# Mutating a minibinder against the CBM20 domain of human GPCPD1

The surface covered by this binder lay on the CBM20 domain of the human glycerophosphocholine phosphodiesterase GPCPD1. It consisted of an exposed strand and the loops and strands around it, offering both nonpolar side chains for packing and backbone groups for hydrogen bonding. The binder was a 76-residue miniprotein that met this surface with four strands.

Target sequence: MTPSQVAFEIRGTLLPGEVFAICGSCDALGNWNPQNAVALLPENDTGESMLWKATIVLSRGVSVQYRYFKGYFLEPKTIGGPCQVIVHKWETHLQPRSITPLESEIIIDDGQFGI

Starting binder sequence: LNTITFEYKNLYIFYERESPSIWGPVEVLGPQGELRVVYSREEAREAIRELMPDLSDEEIERVLDEYREQVRRFRQ

Here is the predicted structure of the unmutated complex.
């Protein structure tokens, strides 16, 4: 497996306590199971809308499909149990976003949530 | 929280409490990341049929009934 570090970046509006998350067609993106999605983290304010980012190791040359959603990552009901993921709203494009990473490090600027 | 997720195999239906009806708008996510926004039981049925072609019509109706029951409990 030839790795690629892929930084996924998106901007948008969130309700209090909400985060952006990414879910997709490979193990690293949860195989379309929203409970296994990856939460994005906000970066420091840069003077525009806040940027949300996740860096994920993918296989170079392998096509991956994905969608973002807004939601909440809540503490497990039991100690040591799985994190509880609550989906509020998906990106509603008919087709998922797609990327085939071809370099060792890539930044994907996906722009505004839902656009 | 104002949302719940219904799951059947690798199909997901996401209901938001502020939605004017149990049947819509709701988001239906299929096993390969296909997404449909539906506004009625009929649209949900067609979405499920498209996204999970191996399900029989009888199975689809059971899924829709179970979704309705879960949402009713959530709304109460």
């Amino acid at each position: 497996m030839t790795p690629s570090q892929v930084a996924f970046e998106i901007r948008g509006t969130l309700l209090p306590g909400e985060v952006f998350a990414i879910c997709g067609s490979c193990d690293a993106l949860g195989n379309w199971n929203p409970q296994n999605a990856v939460a994005l983290l906000p970066e420091n304010d840069t003077g525009e809308s806040m940027l949300w980012k996740a860096t994920i190791v993918l296989s170079r040359g392998v096509s991956v499909q994905y969608r973002y959603f807004k939601g909440y990552f809540l503490e497990p009901k039991t100690i040591g149990g799985p994190c509880q993921v609550i989906v509020h709203k998906w990106e509603t494009h008919l087709q998922p976003r797609s990327i085939t990473p071809l370099e060792s490090e890539i930044i994907i600027d996906d722009g505004q949530f839902g656009i | 929280l104002n949302t719940i997720t219904f799951e059947y195999k690798n199909l997901y239906i996401f209901y938001e409490r502020e939605s004017p009806s149990i049947w819509g708008p709701v988001e239906v996510l299929g096993p390969q990341g296909e997404l449909r926004v539906v506004y009625s039981r009929e649209e949900a049925r067609e979405a499920i049929r498209e996204l999970m072609p191996d399900l029989s019509d009888e199975e689809i109706e059971r899924v829709l009934d179970e979704y309705r029951e879960q949402v009713r409990r959530f709304r109460q």

In the starting model, binder T3, F14, E16 and E27 lay against the target strand running from I86 to W90. Binder Y12 met the target loop containing N33 and P34, while binder L29, L35 and V37 covered the area around target W90 and T92.

All structures here were computed, and every effect on binding was judged from a prediction of the interface rather than from an experiment. Each step was made on the best design so far and compared with it.

## Step 1: F14S

F14S, in the binder's second strand, was predicted to diminish binding. The phenylalanine had rested against target P34, V87 and W90, whereas serine made a hydrogen bond to the V87 backbone. In this sequence, the new bond apparently did not repay the lost nonpolar packing. The starting design was retained.

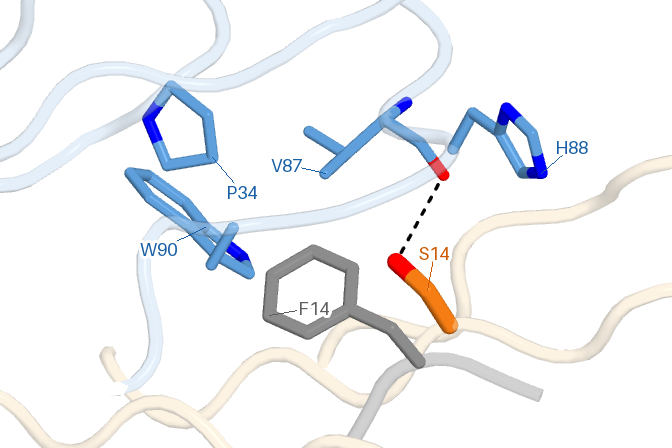
F14S is shown with the old side chain in gray, the new one in orange, and target P34, V87, H88 and W90 in blue. Each close-up shows one of several predicted models, with close polar atoms joined by dashes; the text goes by what most predictions agree on, which may be fewer bonds.

## Step 2: L1M

With L1M at the binder's amino terminus, predicted affinity was lower. Leucine and methionine both lay against target I86, and binder E16 gained packing with target H88. These contacts did not explain the decline, and the mutation was dropped.

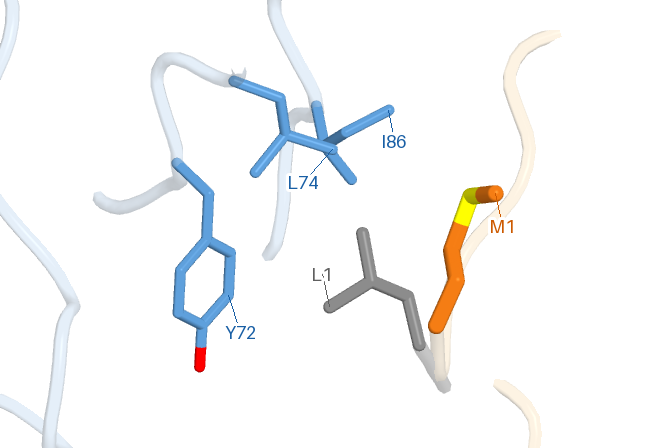
L1M is shown beside target Y72, L74 and I86.

## Step 3: T3A

T3A, in the first strand, made the modelled interaction much stronger. Threonine had hydrogen-bonded to the backbone of target V87 and leaned on H88, while alanine only grazed I86 and V87. The contacts alone did not account for the gain. One possibility was that the branched threonine crowded the target strand, costing more than its hydrogen bond returned. T3A was carried forward.

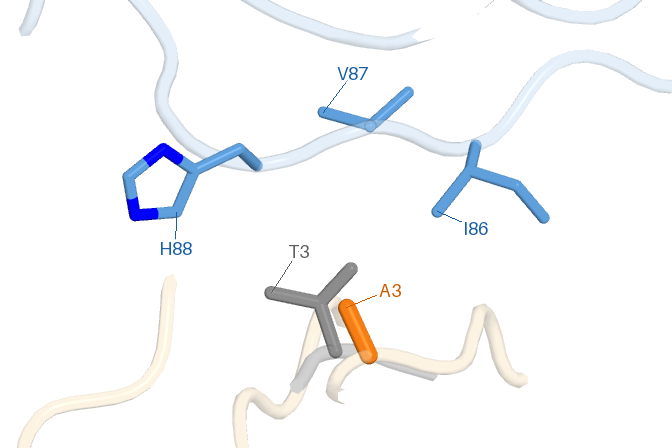
T3A is shown with target I86, V87 and H88.

## Step 4: Y12F, I13L and F14S

Together, the second-strand mutations Y12F, I13L and F14S were predicted to boost binding. F12 kept tyrosine's packing against target N33 and P34, and neither residue at position 13 made lasting contact. S14 touched target V87 but gave up P34 and W90.

The binder's amino terminus also shifted: L1 moved from target I86 to Y72, and N2 gained contact with target L15 and a backbone hydrogen bond to Y72. No single mutation could be credited, but a change that had been unfavorable alone now belonged to a favorable set. All three were kept.

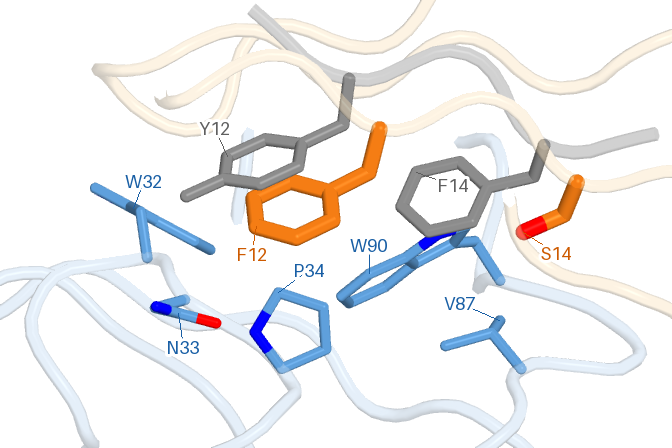
Y12F and F14S are shown among target W32, N33, P34, V87 and W90.

## Step 5: F12Y

Restoring tyrosine with F12Y left predicted affinity about the same. Both rings lay against target N33 and P34, and the hydroxyl added a hydrogen bond to N33. Such a bond can be worth little when it merely replaces bonds to water. The best design so far kept F12.

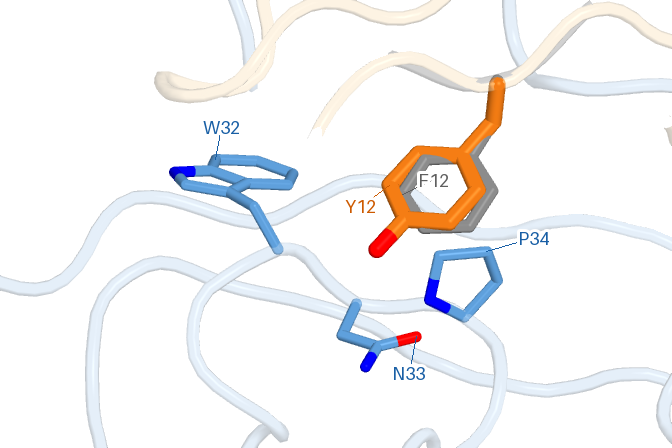
F12Y is shown next to target W32, N33 and P34.

## Step 6: V37Y

The modelled interaction became weaker with V37Y, in the fourth strand. Valine had sat against target T92, but tyrosine only brushed W90, E91 and T92. Binder L35 also lost its contact with T92, and binder N2 and E16 lost packing against target L15 and H88, respectively. The large ring probably fitted poorly where the compact valine had sufficed, and V37 stayed.

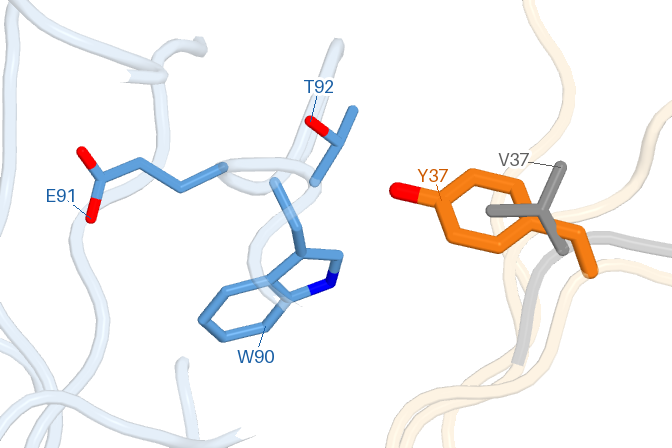
V37Y is shown with target W90, E91 and T92.

## Step 7: N2I, T5M and S14L

Combining N2I, T5M and S14L made no appreciable difference to predicted binding. In the terminal loop, I2 exchanged asparagine's hydrogen bonds to target Y72 and contact with L15 for packing against Y72 and H88. In the first strand, M5 traded a hydrogen bond to the target V87 backbone for contact with P34 and V87. L14 reached target W90 as well as V87.

The added nonpolar contact may have balanced the lost hydrogen bonds, though the individual effects could not be separated. The set was not adopted.

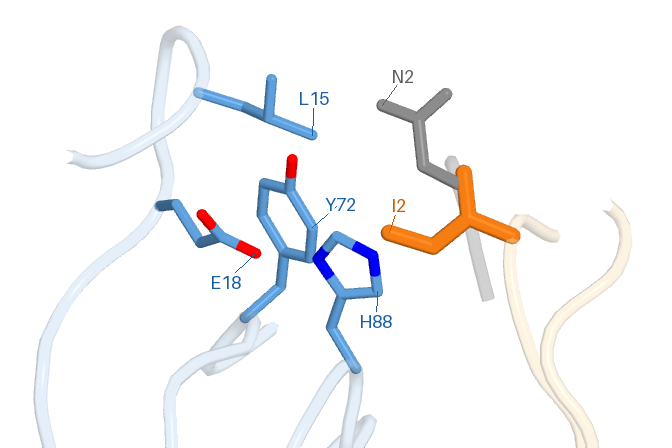
N2I is shown with target L15, E18, Y72 and H88.

## Step 8: S14F

S14F was predicted to diminish binding slightly. Phenylalanine regained target P34 and W90 alongside V87, but binder L1 slid from target Y72 and L74 back to I86, and binder N2 left target L15. The preference seen in step 1 had reversed, suggesting that the better residue at position 14 depended on the surrounding binder sequence. Serine remained.

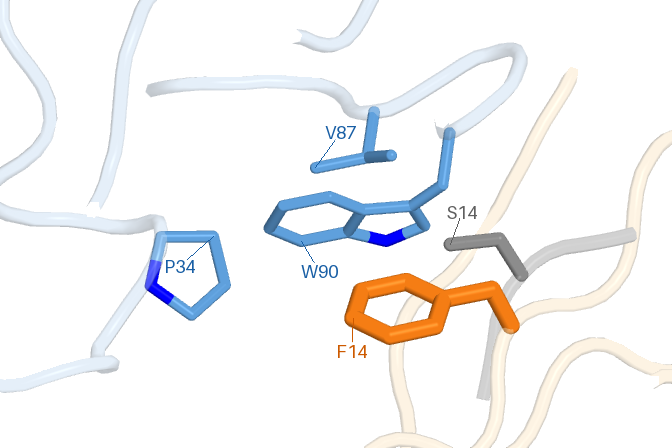
S14F is shown beside target P34, V87 and W90.

## Step 9: F12L

Predicted affinity was much lower after F12L. Phenylalanine had spanned target N33 and P34, whereas leucine reached only P34. Binder S14 lost its packing against target V87, and binder N2 lost both its contact with target L15 and its backbone hydrogen bond to Y72. A branched aliphatic group seemed a poor substitute for a flat ring against this loop, and the mutation was discarded.

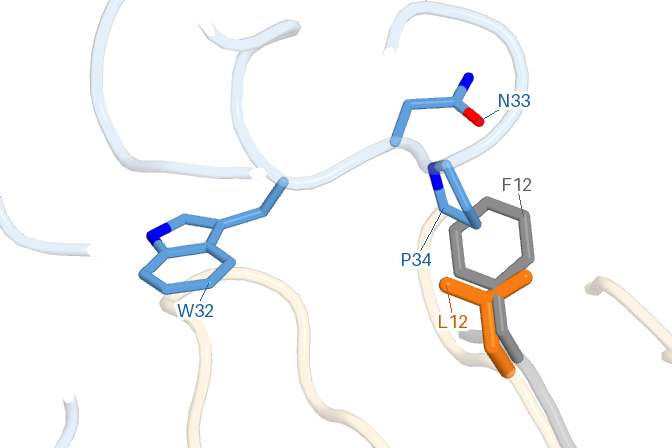
F12L is shown with target W32, N33 and P34.

## Step 10: F12M

F12M made the modelled interaction far weaker. Methionine touched target P34, V87 and W90 but, like leucine, missed N33, and binder S14 again lost its packing against V87. New contacts from binder E7 to target Q35 and from binder L29 to target P34 did not compensate. This supported the inference that position 12 needed an aromatic ring across N33 and P34, beyond simple hydrophobicity. F12 was retained.

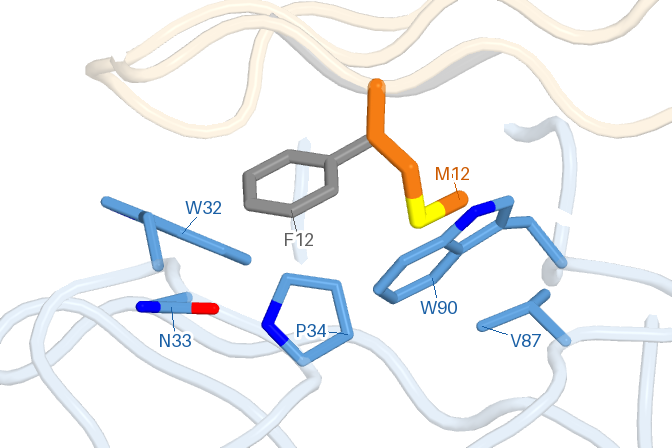
F12M is shown among target W32, N33, P34, V87 and W90.

## Step 11: Q32W

Q32W, in a binder loop, left the modelled interaction essentially unchanged. With either side chain, binder residue 32 made a backbone hydrogen bond to the target's own W32, and the new indole found no steady packing. Binder N2 lost its contact with target L15 and its backbone bond to Y72, which suggested that those interactions were not indispensable. Glutamine was kept.

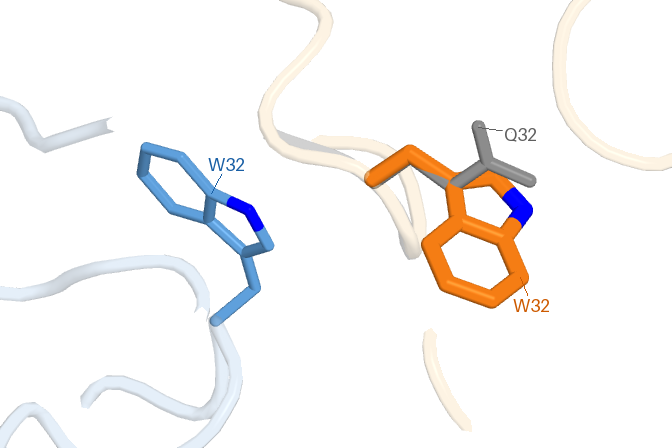
The binder mutation Q32W is shown beside target W32.

## Step 12: E16S

E16S, in the second strand, was predicted to boost binding slightly. Glutamate had hydrogen-bonded to target H88, rested against it and formed a salt bridge with K89. Serine kept a hydrogen bond to H88, while binder E18, in the adjoining loop, took over the salt bridge. Sharing these roles between two residues may have allowed a more relaxed geometry. E16S joined the best design so far.

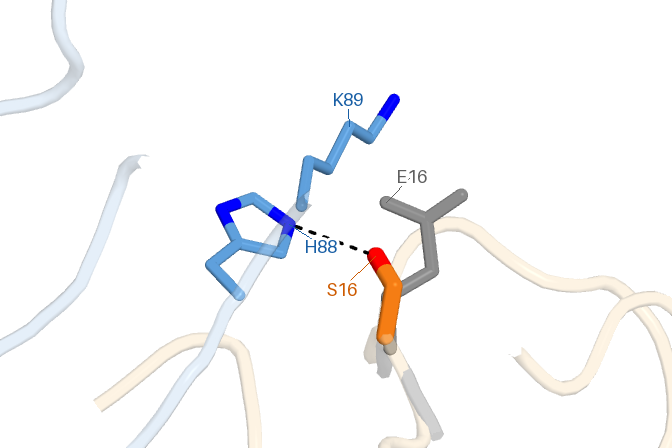
E16S is shown with target H88 and K89.

## Step 13: A3T, F12Y and R73K

With A3T, F12Y and R73K together, predicted affinity was far lower. T3 recovered its hydrogen bond to the target V87 backbone, and Y12 its bond to target N33. Position 73, in the binder's second helix, had no stable target contact before or after. Meanwhile, binder L1 left target Y72, and binder N2 lost target L15 and its backbone bond to Y72.

Steps 3 and 5 pointed to threonine as the likeliest cause, although this combination did not isolate it. None of the mutations was kept.

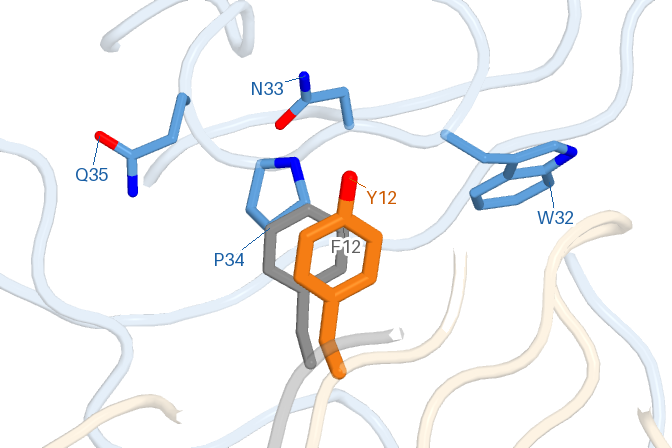
F12Y is shown with target W32, N33, P34 and Q35.

## Step 14: F12Y

F12Y alone produced no clear change in predicted binding. Tyrosine again preserved the packing against target N33 and P34 and added a hydrogen bond to N33, while binder S14 lost its bond to the target V87 backbone. The two rings appeared interchangeable, so the decline in step 13 evidently required at least one of the other mutations. F12 stayed.

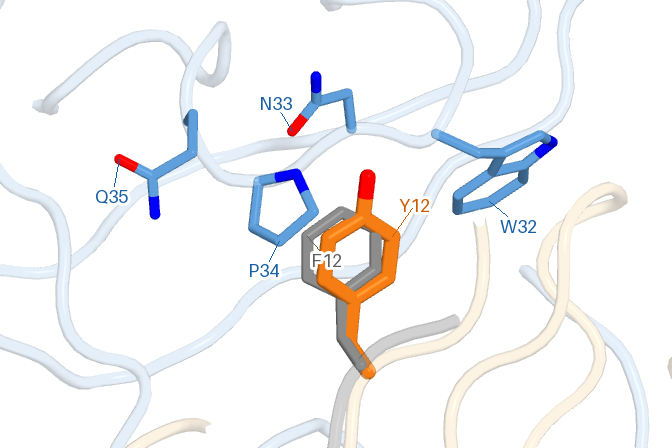
F12Y is shown beside the target loop residues W32, N33, P34 and Q35.

## Step 15: A3E

A3E was predicted to diminish binding greatly. Alanine had lain against target H88, and glutamate touched V87 as well, but its charge found no partner. As in step 13, binder L1 left target Y72, and binder N2 lost target L15 and its backbone bond to Y72. Because neutral threonine had also fared poorly, limited room was the simplest shared explanation. Alanine was retained.

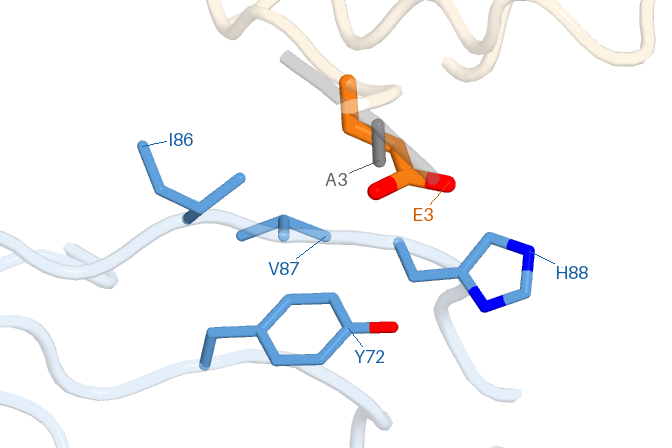
A3E is shown with target Y72, I86, V87 and H88.

## The final design: T3A, Y12F, I13L, F14S and E16S

The best design overall came from step 12 and carried T3A, Y12F, I13L, F14S and E16S. Its predicted affinity was much higher than that of the starting design, and its interface was modelled with confidence.

Final binder sequence: LNAITFEYKNLFLSYSRESPSIWGPVEVLGPQGELRVVYSREEAREAIRELMPDLSDEEIERVLDEYREQVRRFRQ

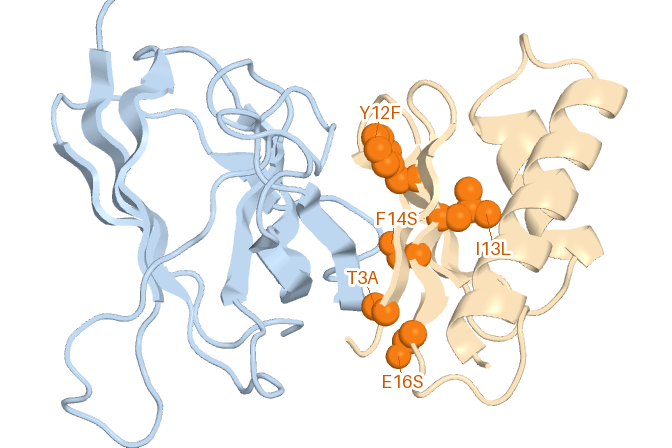
The whole final complex is shown with the target in pale blue, the binder in pale orange, and the side chains that differ from the start as orange spheres.

## What the target wanted from a binder

The predictions most strongly favored a small residue, alanine, at binder position 3 beside target V87 and H88, and an aromatic ring, phenylalanine or tyrosine, at position 12 across target N33 and P34. They mildly favored serine at position 16 for hydrogen bonding to target H88, with binder E18 pairing with target K89. Serine at position 14 had a slight edge over phenylalanine only once positions 3, 12 and 13 had changed.

Compact valine was preferred to tyrosine at position 37 against target T92, and leucine to methionine at position 1. Binder E27, L29 and L35 covered target W90 in both the starting and final models, but were never varied.

The changes the predictions most clearly advised against were threonine or glutamate at position 3 and leucine or methionine at position 12, even where these added a hydrogen bond or touched more of the target.